The starting design is a 125-residue nanobody directed at a UbiC transcription regulator-associated domain-containing protein from Actinomycetes. All structures here are computed, so every effect on binding is a prediction rather than a measurement.

Target sequence: MLRVTRVRLVEAEPIAIERLELPAALMPGLRPADMETGNFYQLLRERHDIHVAEATQTLEPSVTDPEQADLLDVPPYFPIMCVERTTQDTAGRTIEHARSVYRGDRYRITSKLHFDHTSG

Starting nanobody: QVQLVESGGGLVQAGGSLRLACIASGRSSGLLLNAWFRQAPGKEREFVAAIDRLDGETYYGESVKGRFTISRDNAKNTVYLQMNRLKPEDTAVYFCAASNDSWFEPTYPEDYRFWGQGTQVTVSS

Numbering is sequential along each chain, with no antibody scheme. The binder's CDR3 lies along a target strand, with Asn100 and Ser102 pairing backbone to backbone with target Val7 and Thr5. Binder Trp103 nestles against target Val4, Leu30, Arg31, Pro32 and Met35, while CDR1 and CDR2 touch nearby. Each candidate edits the working design, initially this nanobody.

Binder Arg27, in CDR1, rests on target Ala12 and Glu13. Is aspartate in place of Arg27 favourable or unfavourable for binding? Unfavourable, by prediction, so it is dropped. Aspartate keeps Ala12 but loses Glu13, perhaps because a short, negative side chain suits an acidic neighbour poorly.

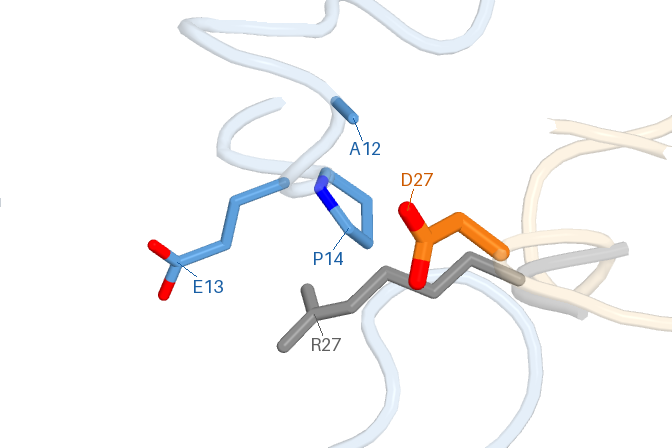
Aspartate in place of Arg27 near target Ala12, Glu13 and Pro14, with the old side chain gray, the new one orange and target residues blue. In every panel, a dashed line is a polar contact in that particular model; only those that persist from model to model count as bonds in the text.

Binder Gly30 grazes target Val7 and Leu71, Leu54 touches target Thr5, and Glu110 forms a salt bridge with target Arg31. Would alanine in place of Gly30, asparagine in place of Leu54 and tyrosine in place of Glu110 likely compromise the hold? Yes, severely, in the prediction. No reliable bound arrangement emerges, and no single edit can be blamed.

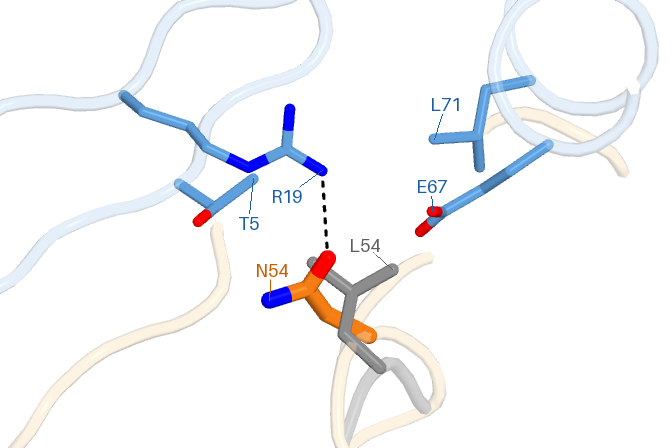
Asparagine in place of Leu54, with target Thr5, Arg19, Glu67 and Leu71.

Binder Tyr108, in CDR3, leans on target Arg31. True or false: phenylalanine in place of Tyr108 changes binding very little? True, as modelled, and tyrosine stays. The new ring only brushes Arg31, while binder Phe114 reaches target Leu9. The hydroxyl seems to add little.

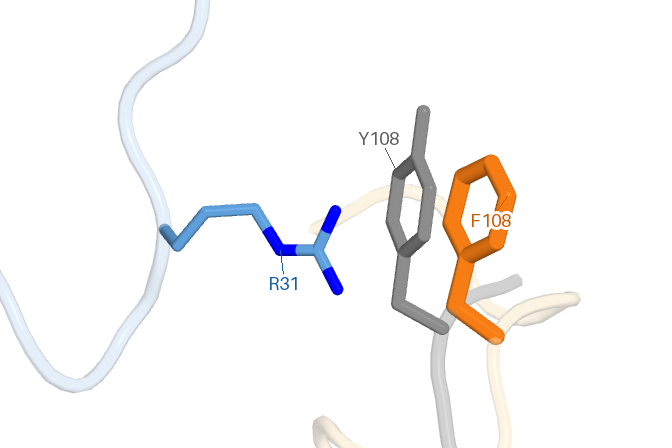
Phenylalanine in place of Tyr108, beside target Arg31.

Binder Asp111 pairs its charge with target Arg31 and touches Pro32. Where does tryptophan in place of Asp111 stand relative to the working design? Far behind in predicted binding. The complex no longer settles convincingly, possibly because the large ring cannot fit here.

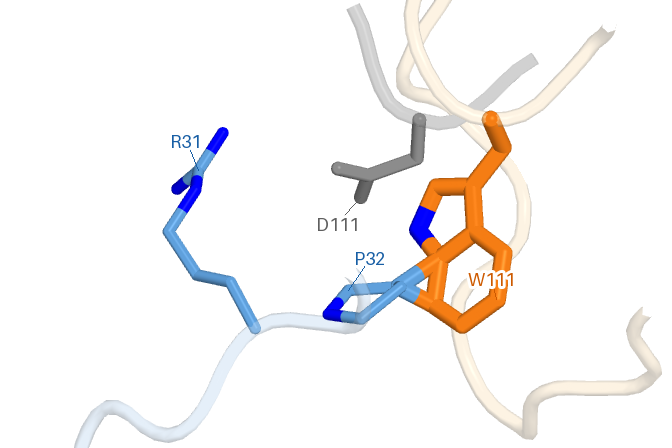
Tryptophan in place of Asp111, with target Arg31 and Pro32.

Binder Phe104 lies against target Leu2. Does leucine in place of Phe104 make the binder stickier? No, it is predicted to be less sticky. Leucine merely skims target Met1 and Arg3, and losing Leu2 is the likely cost.

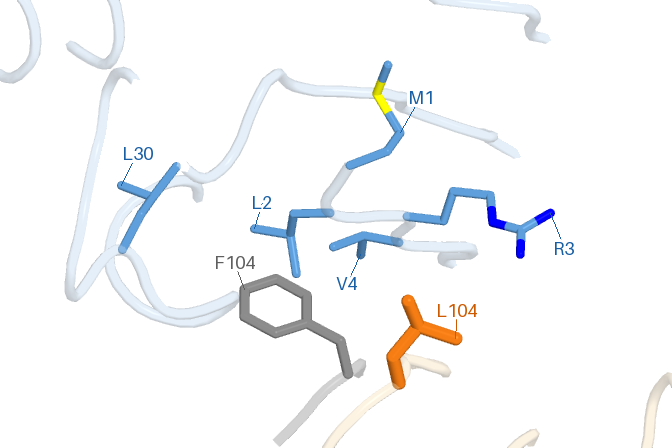
Leucine in place of Phe104, near target Met1, Leu2 and Arg3.

Binder Gly30 has no side chain and hardly reaches target Val7 and Leu71. Is phenylalanine in place of Gly30 favourable or unfavourable? Favourable in the model, and it joins the working design. The ring covers target Val7, Leu9 and Pro14, plausibly burying an unused hydrophobic patch. Binder Ser29 also gains a hydrogen bond to the backbone of target Asp70, and Arg27 reaches target Asp73.

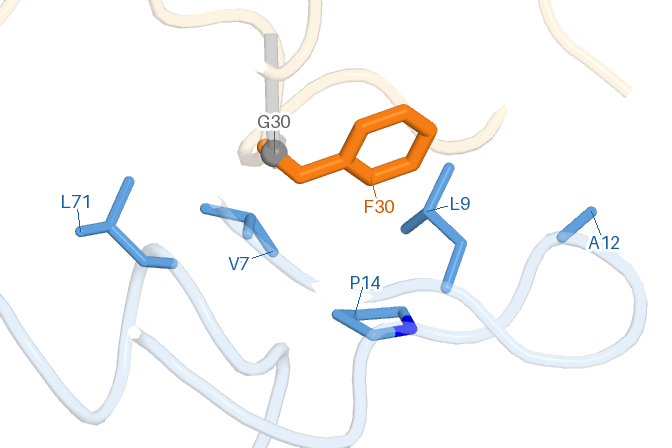
Phenylalanine in place of Gly30, with target Val7, Leu9, Pro14 and Leu71.

Binder Leu32 sits on target Thr5, Arg6 and Val7. Would phenylalanine in place of Leu32 likely weaken the hold? Yes, the computed loss is large. The ring trades Val7 for Leu71 and CDR2 gains contacts, but binder Arg27 leaves target Asp73 and Asn100 leaves target Leu9. The extra bulk may shift the binder off its seat.

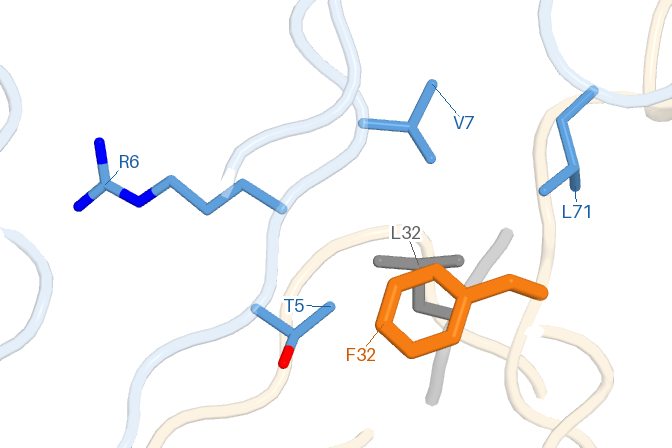
Phenylalanine in place of Leu32, with target Thr5, Arg6, Val7 and Leu71.

Binder Phe104 still contacts target Leu2. True or false: proline in place of Phe104 changes binding very little? False; predicted binding improves, and proline is kept. It retains Leu2 and adds a backbone hydrogen bond to target Arg31, while binder Arg27 gains target Pro14. Proline's rigidity may steady the loop.

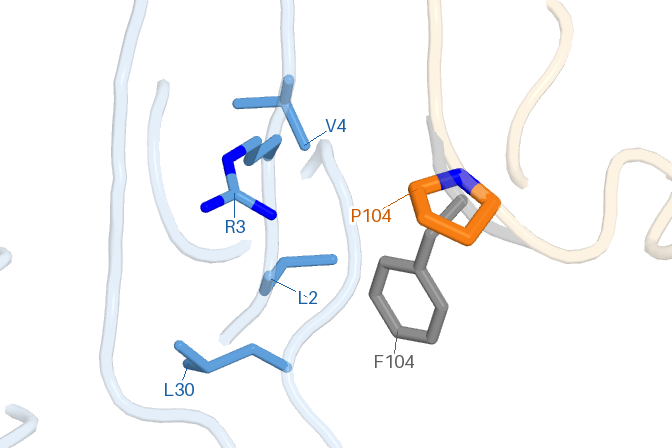
Proline in place of Phe104, near target Leu2, Val4 and Leu30.

Binder Asp101 touches target Pro32 and forms a salt bridge with Arg6, close to the like-charged Glu36. Binder Pro104 touches target Leu2, and the backbones of Pro104 and Glu105 bond to target Arg31. Where do isoleucine in place of Asp101, isoleucine in place of Pro104 and tyrosine in place of Glu105 leave binding? About level, by prediction, so none is adopted. The isoleucines preserve the packing, but the salt bridge and both hydrogen bonds go, and tyrosine finds no lasting partner. Relief from repulsion by Glu36 may offset the losses.

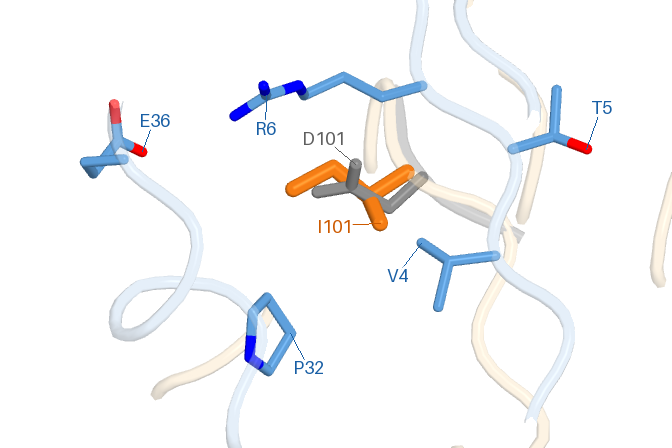
Isoleucine in place of Asp101, with target Arg6, Pro32 and Glu36.

Binder Phe30 covers target Val7, Leu9 and Pro14, while binder Leu54 meets target Thr5 and Tyr108 meets target Arg31. Do lysine in place of Phe30, phenylalanine in place of Leu54 and arginine in place of Tyr108 make the binder stickier? No, far less sticky, as computed. Phe54 broadens its contacts, but lysine largely abandons the hydrophobic patch and Arg108 puts positive charge beside target Arg31. Either could contribute.

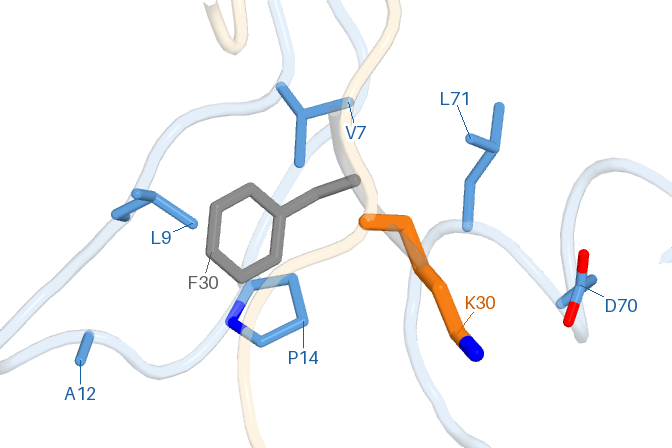
Lysine in place of Phe30, near target Val7, Leu9, Pro14 and Asp70.

Binder Asp111 still meets target Arg31 and Pro32. Is glutamate in place of Asp111 favourable or unfavourable? The prediction is unfavourable. Both contacts survive, salt bridge included, but binder Asp101 loses target Pro32 and Glu105 loses its bond to target Arg31. The longer side chain may nudge the loop aside.

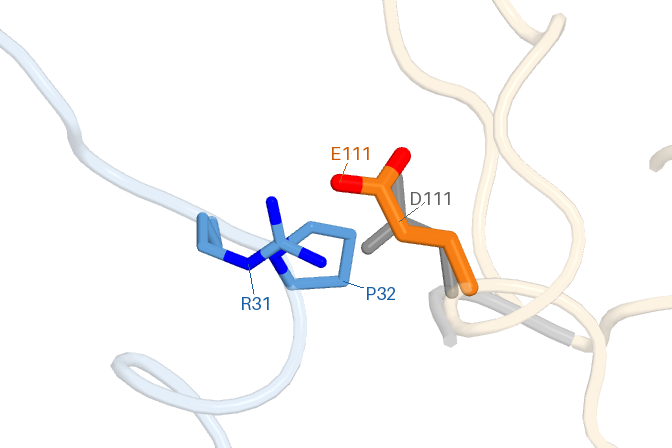
Glutamate in place of Asp111, with target Arg31 and Pro32.

Binder Ser29 bonds to the backbone of target Asp70, Asn100 engages target Val7 and Leu9, and Trp103 spans the target pocket around Val4 and Met35. Would tyrosine in place of Ser29, valine in place of Asn100 and tyrosine in place of Trp103 likely compromise the hold? Yes, it is expected to loosen. Tyr29 switches to target Asp73 and Val100 keeps the backbone pairing, but Tyr103 touches only target Pro32. The emptied pocket is a plausible, though unisolated, cause.

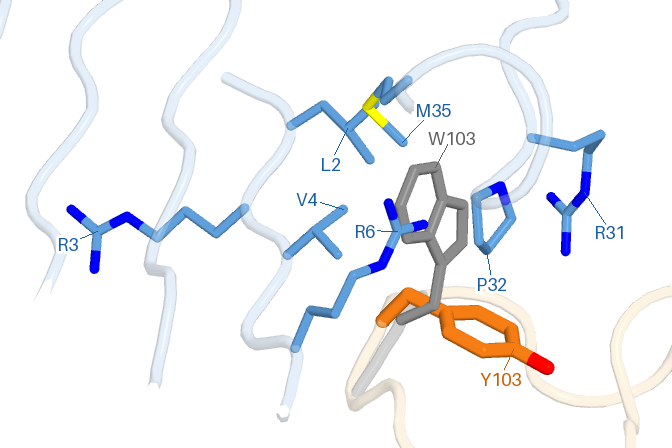
Tyrosine in place of Trp103, among target Leu2, Val4, Arg31, Pro32 and Met35.

Binder Arg53, Asp101 and Asp111 form salt bridges with target Asp70, Arg6 and Arg31, respectively. True or false: lysine in place of Arg53, isoleucine in place of Asp101 and leucine in place of Asp111 change binding very little? False; modelled binding improves, and all three carry forward. Lysine keeps its bridge, isoleucine rests on Arg6, and leucine on target Pro32. Binder Tyr108 and Glu110 also reach Pro32, and Glu110 now bridges to Arg31. Nonpolar packing and less repulsion from target Glu36 may help, but the credit cannot be divided.

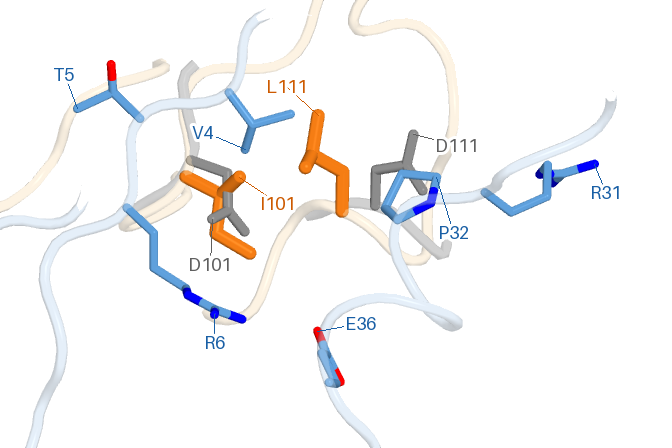
Isoleucine in place of Asp101 and leucine in place of Asp111, with target Arg6, Arg31, Pro32 and Glu36.

Binder Arg113 only grazes target Leu9. Where does glutamate in place of Arg113 stand against the working design? Level in predicted binding, so arginine remains. Glutamate makes no steady contact, and binder Asn100 slips off Leu9. Position 113 seems too peripheral for its charge to matter.

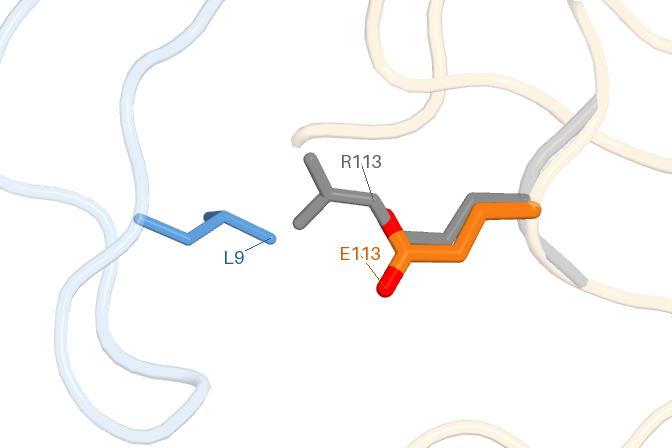
Glutamate in place of Arg113, near target Leu9.

Binder Tyr108 now touches target Arg31 and Pro32. Does phenylalanine in place of Tyr108 make this version stickier? No, about equally sticky in the model, and tyrosine stays. The ring keeps only Pro32. Binder Glu110 loses target Pro32 and Ala33, while Arg27 gains a salt bridge with target Glu13, changes that may cancel.

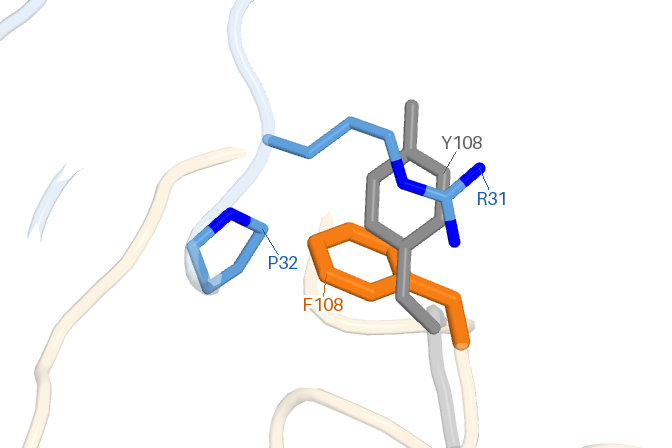
Phenylalanine in place of Tyr108, with target Arg31 and Pro32.

Binder Ser29 bonds to target Asp70, Leu32 rests on target Thr5, Val7 and Leu71, and Glu110 engages target Arg31, Pro32 and Ala33. Are arginine in place of Ser29, glycine in place of Leu32 and asparagine in place of Glu110 together favourable or unfavourable? Strongly unfavourable, by prediction. Arg29 adds a salt bridge with Asp70, but Gly32 and Asn110 lose steady contact, and binder Arg27 leaves target Pro14 and Asp73. These losses probably outweigh the gain.

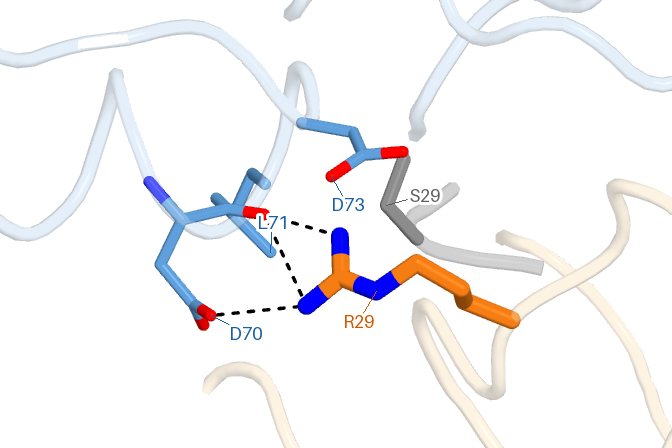
Arginine in place of Ser29, with the old binder laid onto the new pose, near target Asp70, Leu71 and Asp73.

Binder Asn100 meets target Val7 and Leu9, Ile101 meets target Arg6, and Pro104 meets target Leu2. Would tryptophan in place of Asn100, histidine in place of Ile101 and methionine in place of Pro104 likely compromise the hold? Yes, the predicted drop is large. Asparagine's side-chain hydrogen bond to the Val7 backbone disappears, but the packing and backbone pairing persist, so the contacts leave the size of the drop unexplained.

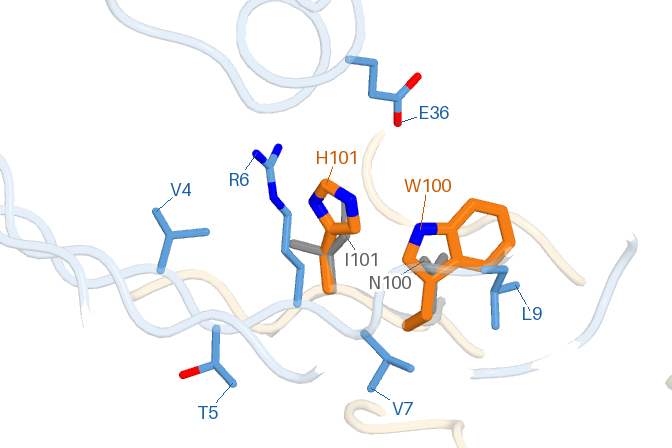
Tryptophan in place of Asn100 and histidine in place of Ile101, with target Arg6, Val7, Leu9 and Glu36.

The best design carries Phe30, Lys53, Ile101, Pro104 and Leu111. It is predicted to bind far better than the start, with a confidently modelled interface.

Final nanobody: QVQLVESGGGLVQAGGSLRLACIASGRSSFLLLNAWFRQAPGKEREFVAAIDKLDGETYYGESVKGRFTISRDNAKNTVYLQMNRLKPEDTAVYFCAASNISWPEPTYPELYRFWGQGTQVTVSS

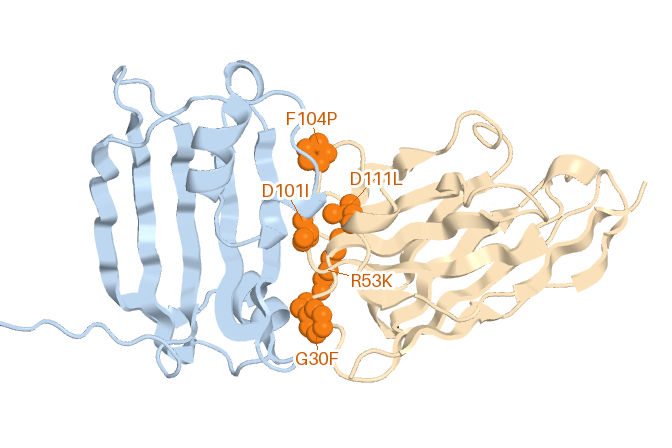
The final complex, with the target pale blue, the binder pale orange and side chains that differ from the start as orange spheres.

Against this target, the predictions favour a CDR3 that pairs its backbone with target Thr5 and Val7 through binder positions 100 and 102, fills the neighbouring pocket with Trp103, and holds proline at 104 against target Leu2. In CDR1, they favour an aromatic ring at 30 over target Val7, Leu9 and Pro14, and a medium-sized leucine at 32.

The best model also places binder Arg27 and Lys53 opposite target Asp73 and Asp70, and Glu110 opposite target Arg31. Aliphatic side chains at binder 101 and 111 look suitable, though that evidence comes from combined edits, and positions 108 and 113 tolerate the swaps tried singly. The predictions argue against aspartate at 27, phenylalanine at 32, leucine at 104, and glutamate or tryptophan at 111, and more tentatively against shrinking Leu32 or Trp103 or removing the charge of Glu110.